# Substitutions in a minibinder against a plant acyl-coenzyme A thioesterase

Target, acyl-coenzyme A thioesterase 13-like isoform X1 from Tarenaya hassleriana: MEKGDKAIRTARKYLRDAAQGRGASHVESIFLHGLELVHVGRGIVLCHLRITDRVLDGEGNWSVGAIAAMIDTIGPVTTFTYDDGRPHATVDCNSSFLSTAKIHEEVEIEGKVVGRNGELKSAKVEIRRRGNGDLMATGRLWMAPLNINLTSKASEFLSKL

Starting minibinder, 93 residues: MDIVFRSRRLPGDSSERSVELRKDGRVVLTLTAILTITRDDDGRRIVHANWTTIIEDEDEEVDEEAPLALILLLFDLLRKFNVSELFNFLVFS

Predicted starting complex, target first:
């Protein structure tokens, strides 16, 4: 219980610092700036983001690369809160990008742990337009704890999906 | 450190993209994606992506942010960002 609470506080601080341009890498500052934390709990993360000009593609849309990076950030952070503060890295992600958002539009990003297979954990990330709830993107990730050589087992397992 | 991007078209509306992070000529980290485009009933484009990450040399210390940078490169959106700024960040990390 205390480990779970510490993991949640650590994840909240990590995301808040990244959202404010502190403590996060410069790469994360490209797409996390201005992130608003709505809820961070065990195996669940809910955030809002207002789209700014720093993350637009050449057509004025929130870039798909930024969306993909968001998925790859929220998934492992959500798993961190689930797995008692053990960091994880993405081994495999399956994503669909249905639509995007324009500057100043707001989106909701939800990360949720949805399964496990041994040391591998699975999370789902859904991104929705706040105005009407339309699903904009989804990702399903399989993740492995850091410092564990699970690449061969993960590859074997994922090749059967 | 060096970054190598590769892309090739696959049958249909699919493509394979990969990004390798190299140190001293050895591949340290590879991120590969298959991108596929389909259309919904309204004719809107849906992009599907499946990407995987392979740590090629587990003994090498890799900046934990390298995968995020490679994701940005992999999705071909960096030509729509300022690629020089991102490459500068990767060099200085």
């Amino acid at each position: 219980m205390e480990k779970g609470d510490k993991a949640i506080r650590t994840a909240r601080k990590y995301l808040r610092d990244a959202a404010q341009g502190r403590g996060a890498s410069h790469v994360e500052s490209i797409f996390l700036h201005g992130l608003e934390l709505v809820h961070v709990g065990r195996g669940i993360v809910l955030c809002h983001l207002r789209i700014t000009d720093r993350v637009l593609d050449g057509e004025g849309n929130w870039s798909v690369g930024a969306i993909a990076a968001m998925i790859d950030t929220i998934g492992p952070v959500t798993t961190f809160t689930y797995d008692d503060g053990r960091p994880h890295a993405t081994v495999d992600c399956n994503s669909s990008f249905l639509s995007t958002a324009k500057i100043h539009e707001e989106v909701e990003i939800e990360g949720k742990v949805v399964g496990r297979n041994g040391e591998l954990k699975s999370a789902k990330v859904e991104i929705r337009r706040r105005g009407n709830g339309d699903l904009m993107a989804t990702g399903r990730l399989w993740m492995a704890p850091l410092n564990i050589n699970l690449t061969s087992k993960a590859s074997e397992f994922l090749s059967k999906l | 450190m060096d970054i190598v991007f590769r892309s090739r078209r696959l049958p249909g509306d699919s493509s394979e993209r990969s990004v390798e992070l190299r140190k001293d000529g050895r591949v340290v980290l590879t991120l590969t994606a298959i991108l596929t485009i389909t259309r919904d009933d309204d004719g809107r484009r849906i992009v599907h992506a499946n990407w995987t990450t392979i740590i090629e040399d587990e003994d090498e210390e890799v900046d934990e942010e390298a995968p995020l940078a490679l994701i940005l490169l992999l999705f071909d959106l960096l030509r729509k960002f300022n690629v020089s700024e991102l490459f500068n960040f990767l060099v200085f990390s």

The site combines an exposed strand edge with a neighbouring helical surface. Binder strand 4 pairs with the target strand running from Val91 to Phe97, while binder helix 1 lies against target residues including Phe31, Gly65, Ala68 and Ala69. Below, residues belong to the binder unless assigned to the target. All structures and binding effects described here are computed, not measured.

## Trial 1: A49Y and E58N

With A49Y and E58N, the binder is predicted to grip the target far worse than the starting design, which remains the template (the best design so far). Ala49 pairs through its backbone with target Ser95, and loop residue Glu58 hydrogen-bonds to target Asn149. The variant cannot be placed reliably on the target. Tyrosine may be too bulky for the paired strands, but the two effects are not separated.

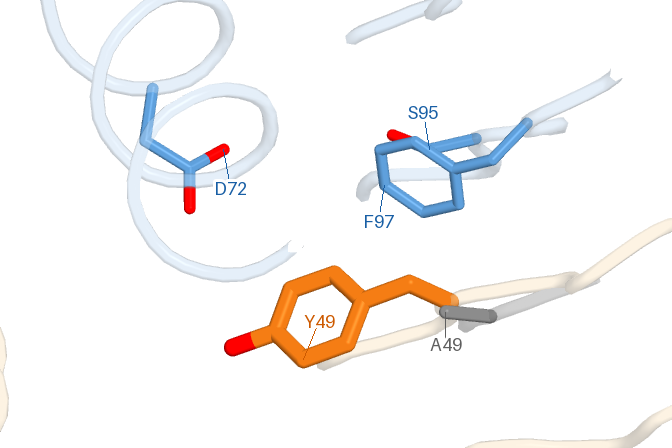
A49Y near target Asp72, Ser95 and Phe97, with the old side chain gray, the new one orange and target residues blue. Throughout, dashed lines are the polar contacts of just the one model drawn; some don't hold up in repeat predictions, and the text doesn't count them.

## Trial 2: L31R and N50H

For the L31R and N50H variant, the computed verdict is an improved binder. On strand 3, Leu31 has no stable partner, whereas Arg31 forms a salt bridge with target Asp72. On strand 4, His50 keeps the hydrogen bond to target Asp92, gives up one to the target Cys93 backbone, and rests against target Asp92 and Asn94. Charge pairing and ring contact may both help. Both substitutions enter the template.

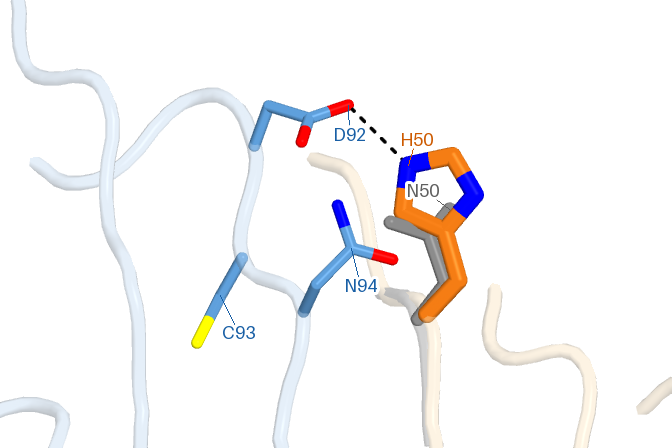
N50H beside target Asp92, Cys93 and Asn94.

## Trial 3: A49M and F75S

Following A49M and F75S, the binder is predicted to bind more weakly, in a different pose. Met49 retains backbone pairing with target Ser95 and reaches target Phe97. On helix 1, however, Ser75 loses the contacts of Phe75 with target Val64, Gly65, Ala68 and Phe97. A small polar group probably cannot cover this nonpolar patch. The template stands.

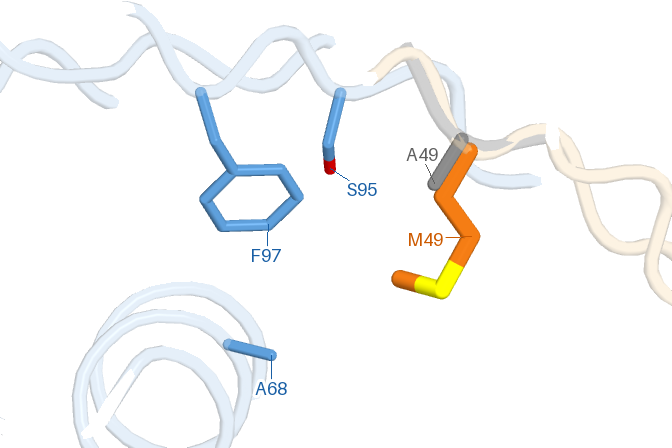
A49M with target Ala68, Ser95 and Phe97.

## Trial 4: I54V, L68S and F75I

As far as predicted binding goes, I54V, L68S and F75I are together detrimental and are not kept. Ser68 loses the hold of Leu68 on target Val27, Glu28 and Ala69. The binder docks differently, with Ile75 meeting target Leu146 instead of the patch under Phe75. Position 54 has no lasting contact either way, so the smaller helix side chains are the likelier cause.

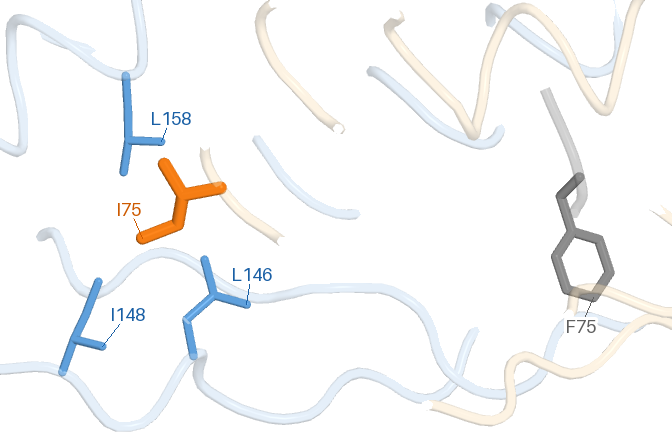
F75I near target Leu146, Ile148 and Leu158, with the old binder laid onto the new pose.

## Trial 5: E58D and F89W

With E58D and F89W, the modelled grip is worse, and the template is unchanged. Glu58 only grazes target Asn149, as Phe89 on strand 5 does target Ile30, and neither replacement finds a stable partner. The pose shifts: His50 no longer rests against target Asp92, nor Trp51 against target Ala68 and Ile71. The faint contacts at the substituted positions do not explain this movement.

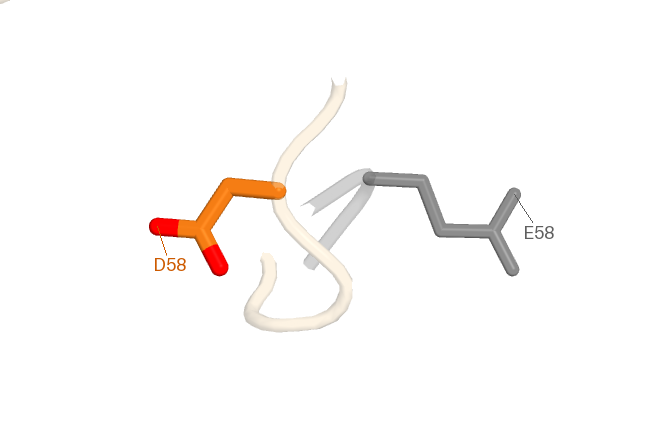
E58D, with the old binder laid onto the new pose and no target residue near enough to draw.

## Trial 6: A49K and E64Q

The A49K and E64Q variant is predicted to be an impaired binder and is set aside. Lys49 still pairs with the target Ser95 backbone, but Gln64 loses the loop contact of Glu64 with target Ala24, and the pose changes. A long, charged side chain may fit poorly at the strand junction, though either substitution could be responsible.

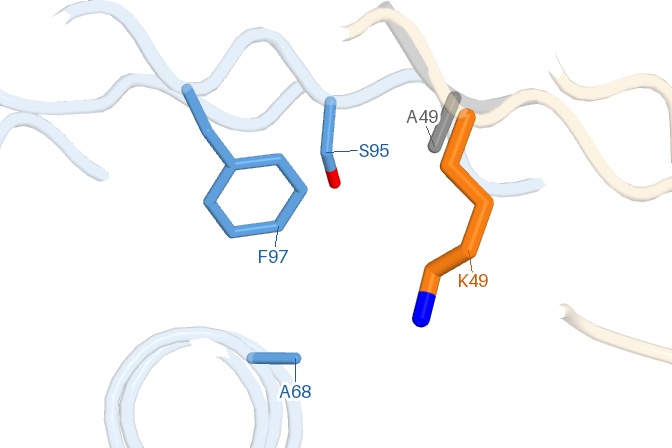
A49K with target Ala68, Ser95 and Phe97.

## Trial 7: H50F and W51F

Following H50F and W51F, computed binding is far weaker, and no dependable pose emerges. In the template, which is retained, His50 hydrogen-bonds to target Asp92, and Trp51 nestles against target Ala68, Ile71, Cys93 and Ser95. Phenylalanine has no ring nitrogen for hydrogen bonding and is smaller than tryptophan. Aromatic character alone therefore seems insufficient for this pair.

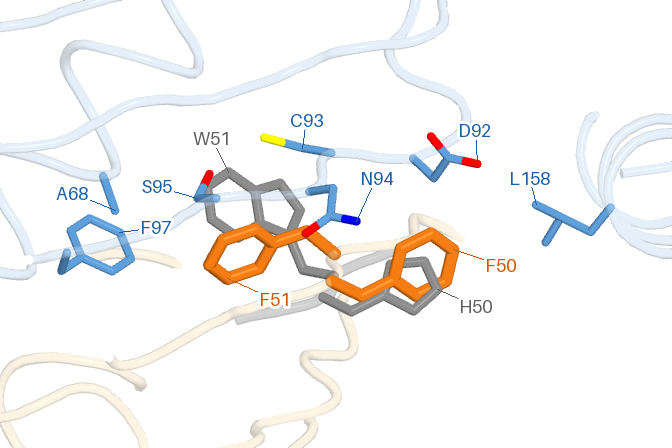
W51F and H50F among target Ala68, Asp92, Cys93, Asn94, Ser95 and Phe97.

## Trial 8: L68W, L72Y and F89I

For predicted binding, L68W, L72Y and F89I are jointly beneficial. Trp68 keeps the leucine's contacts with target Val27, Glu28 and Ala69 and extends to target Phe31, Asp72 and Thr73. Tyr72 stays on target Gly65 and exchanges target Phe31 for Val27 and Ala66. Ile89 makes no persistent contact.

Elsewhere, Glu64 meets target Ser25 and Phe81 meets target Ile30, while Trp51 leaves target Ile71. The broad rings plausibly fill space over the target's small glycine and alanine residues. All three substitutions join the template.

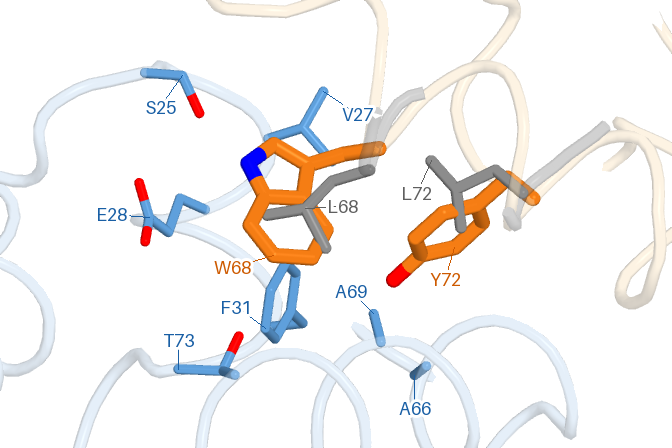
L68W and L72Y with target Ser25, Val27, Glu28, Phe31, Ala66, Ala69 and Thr73.

## Trial 9: E58P and A69L

With E58P and A69L, the binder is expected to grip the target better. Neither position has a steady partner in the template. Pro58 now lies against target Asn149, Leu69 reaches from helix 1 to target Val27, and Thr53 gains a hydrogen bond to the target Thr90 backbone. Proline may stiffen the loop while leucine extends the nonpolar face of the helix. Both are carried forward.

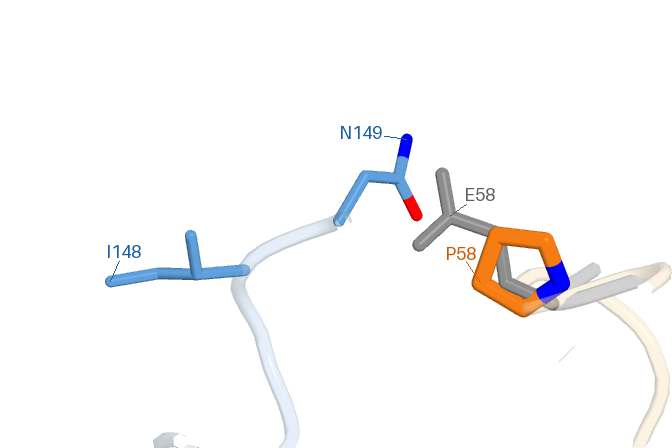
E58P beside target Ile148 and Asn149.

## Trial 10: A49Y and W68K

For A49Y with W68K, the computed verdict is a severely impaired binder. Tyr49 preserves backbone pairing with target Ser95, but Lys68 abandons the whole surface under Trp68 and touches target Leu146 in a shifted pose. Trp51 loses target Asp72 and its hydrogen bond to target Ser95, and Phe75 loses target Val64. Loss of the broad ring and crowding at position 49 may both contribute. Neither substitution is kept.

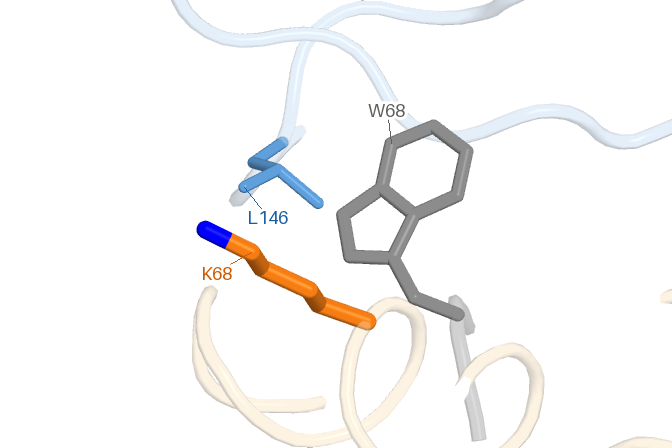
W68K near target Leu146, with the old binder laid onto the new pose.

## Trial 11: E65S, R79H and S84E

Following E65S, R79H and S84E, predicted binding is weaker, so the template stays. On helix 1, Ser65 retains hydrogen bonds to the backbone of target His26 and Val27 but loses the glutamate's bond to target Ser25. Bonds from Thr53 to target Thr90 and from Asp76 to target Ser63 and Gly65 also disappear. Loop positions 79 and 84 have no stable target contact before or after, which points tentatively to the shorter reach of serine.

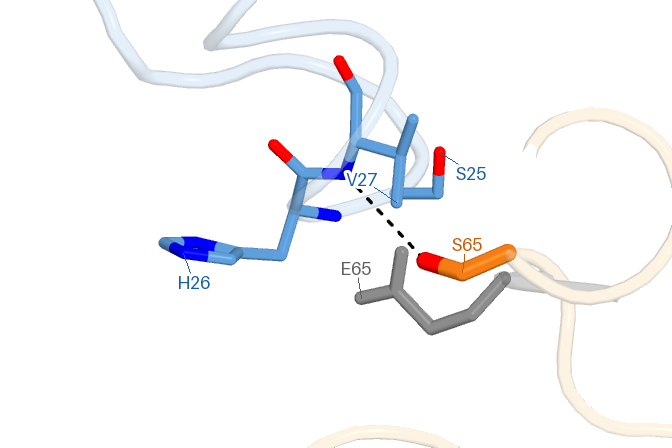
E65S with target Ser25, His26 and Val27.

## Trial 12: T53V and V91A

In terms of modelled binding, T53V and V91A are detrimental and are not adopted. Thr53 hydrogen-bonds to the backbone of target Thr90 and Val91, whereas Val53 merely brushes them. Valine is similar in size but lacks the hydroxyl, which may secure this end of the strand pairing. Asp76 also loses its bond to target Ser63, and Phe81 leaves target Ile30. Binder position 91 has no steady contact, though an indirect effect is possible.

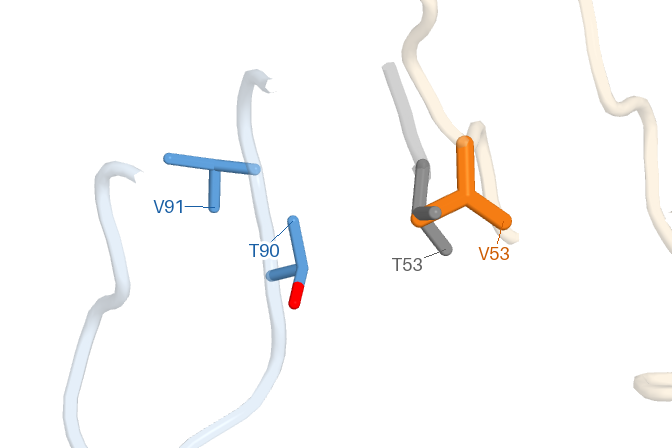
T53V beside target Thr90 and Val91.

## Trial 13: W68Q and L69W

With W68Q and L69W, the predicted grip is far worse. Gln68 keeps only target Val27 and Phe31 from the tryptophan's footprint, and Trp69, like leucine, reaches only target Val27. Hydrogen bonds from Trp51 to target Ser95 and from Glu65 to target Ser25 are lost. A tryptophan one residue further round the helix apparently cannot stand in for Trp68. The template is retained.

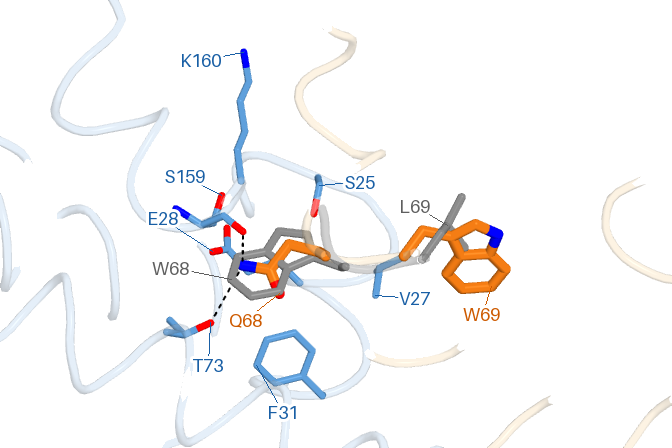
W68Q and L69W with target residues including Ser25, Val27, Glu28, Phe31 and Thr73.

## Trial 14: V47A and A49G

The V47A and A49G variant is computed to be an impaired binder and is dropped. Both positions keep their backbone pairing, with target Phe97 and Ser95 respectively. Trp51 leaves target Asp72 and touches target Ser95 without its former hydrogen bond. The local contacts explain little, but alanine and glycine favor strands less than the residues they replace and may loosen strand 4.

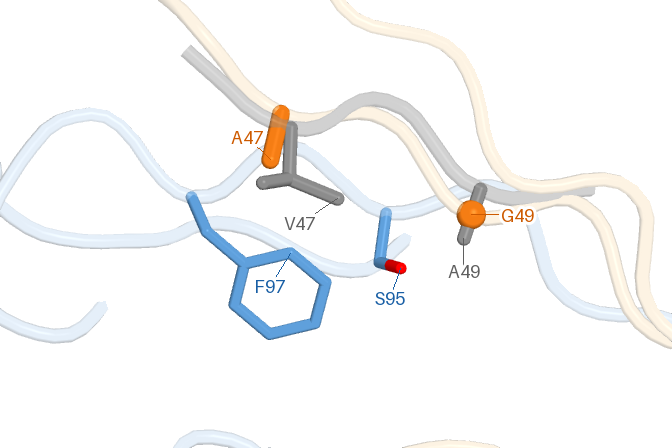
A49G and V47A with target Ser95 and Phe97.

## Trial 15: E65F and F75Y

Following E65F and F75Y, the binder is predicted to bind far more weakly, leaving the template as it is. Phe65 cannot reproduce the glutamate's hydrogen bonds to target Ser25, His26 and Val27, and Tyr75 loses target Val64, Ala68 and Phe97. The pose shifts, and neither new residue settles on the target. Each may be mismatched: a nonpolar ring at a polar site, and a hydroxyl at a nonpolar one.

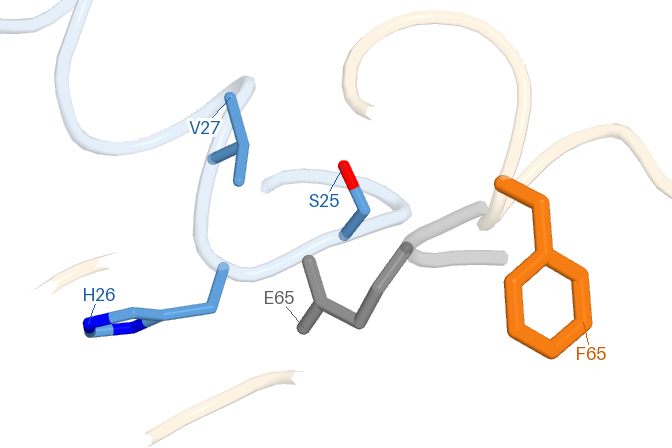
E65F near target Ser25, His26 and Val27.

## Trial 16: T53V, E65S and W68L

As far as predicted binding goes, T53V, E65S and W68L are detrimental, and none is kept. Val53 again lacks the bonds to target Thr90 and Val91, and Ser65 touches target Val27 without hydrogen bonding. Leu68 covers only target Glu28, Phe31 and Ala69. Ile71 also leaves target Ala69 and Asp72, and Tyr72 leaves target Val27, suggesting that both strand and helix sit less snugly.

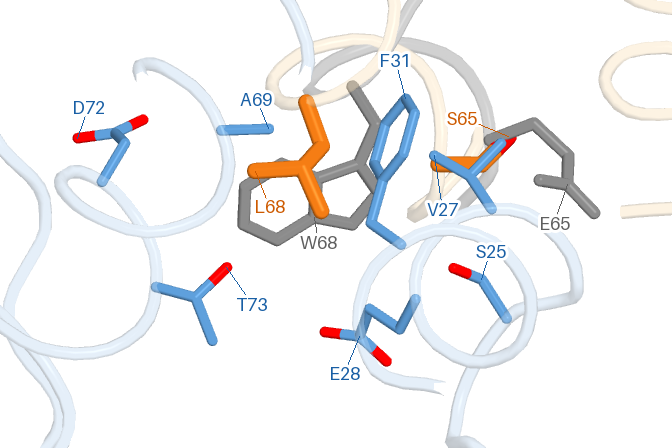
W68L and E65S with target Ser25, Val27, Glu28, Phe31, Ala69, Asp72 and Thr73.

## The design with L31R, N50H, E58P, L68W, A69L, L72Y and F89I

The best design overall is the template from trial 9, which also carries the substitutions of trials 2 and 8. It is predicted to bind far better than the starting design, and its interface is modelled with confidence.

Final sequence: MDIVFRSRRLPGDSSERSVELRKDGRVVLTRTAILTITRDDDGRRIVHAHWTTIIEDPDEEVDEEAPWLLIYLLFDLLRKFNVSELFNILVFS

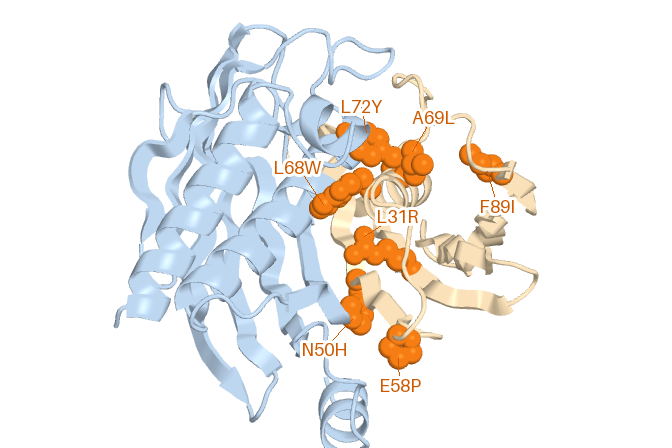
The final complex, with the target pale blue, the binder pale orange and side chains that differ from the start as orange spheres.

## What this target wants from a binder

Every trial combines substitutions, so preferences at single positions are inferences. The predictions favor a strand, binder positions 47 to 53, paired along the target edge from Val91 to Phe97. It carries valine at 47, a small alanine at 49, hydrogen-bonding rings at His50 and Trp51, and a hydroxyl at Thr53.

On the helix, they favor Glu65 for hydrogen bonds to target Ser25 through Val27, broad rings at Trp68 and Tyr72, and a nonpolar Phe75 against target Val64, Ala68 and Phe97. Arg31 opposite target Asp72, Pro58 by target Asn149 and Leu69 on target Val27 also accompany predicted gains.

The predictions disfavor designs with larger residues or glycine at 49, phenylalanines at 50 and 51 together, valine at 53, serine or phenylalanine at 65, smaller or charged residues in place of Trp68, and serine, isoleucine or tyrosine at 75.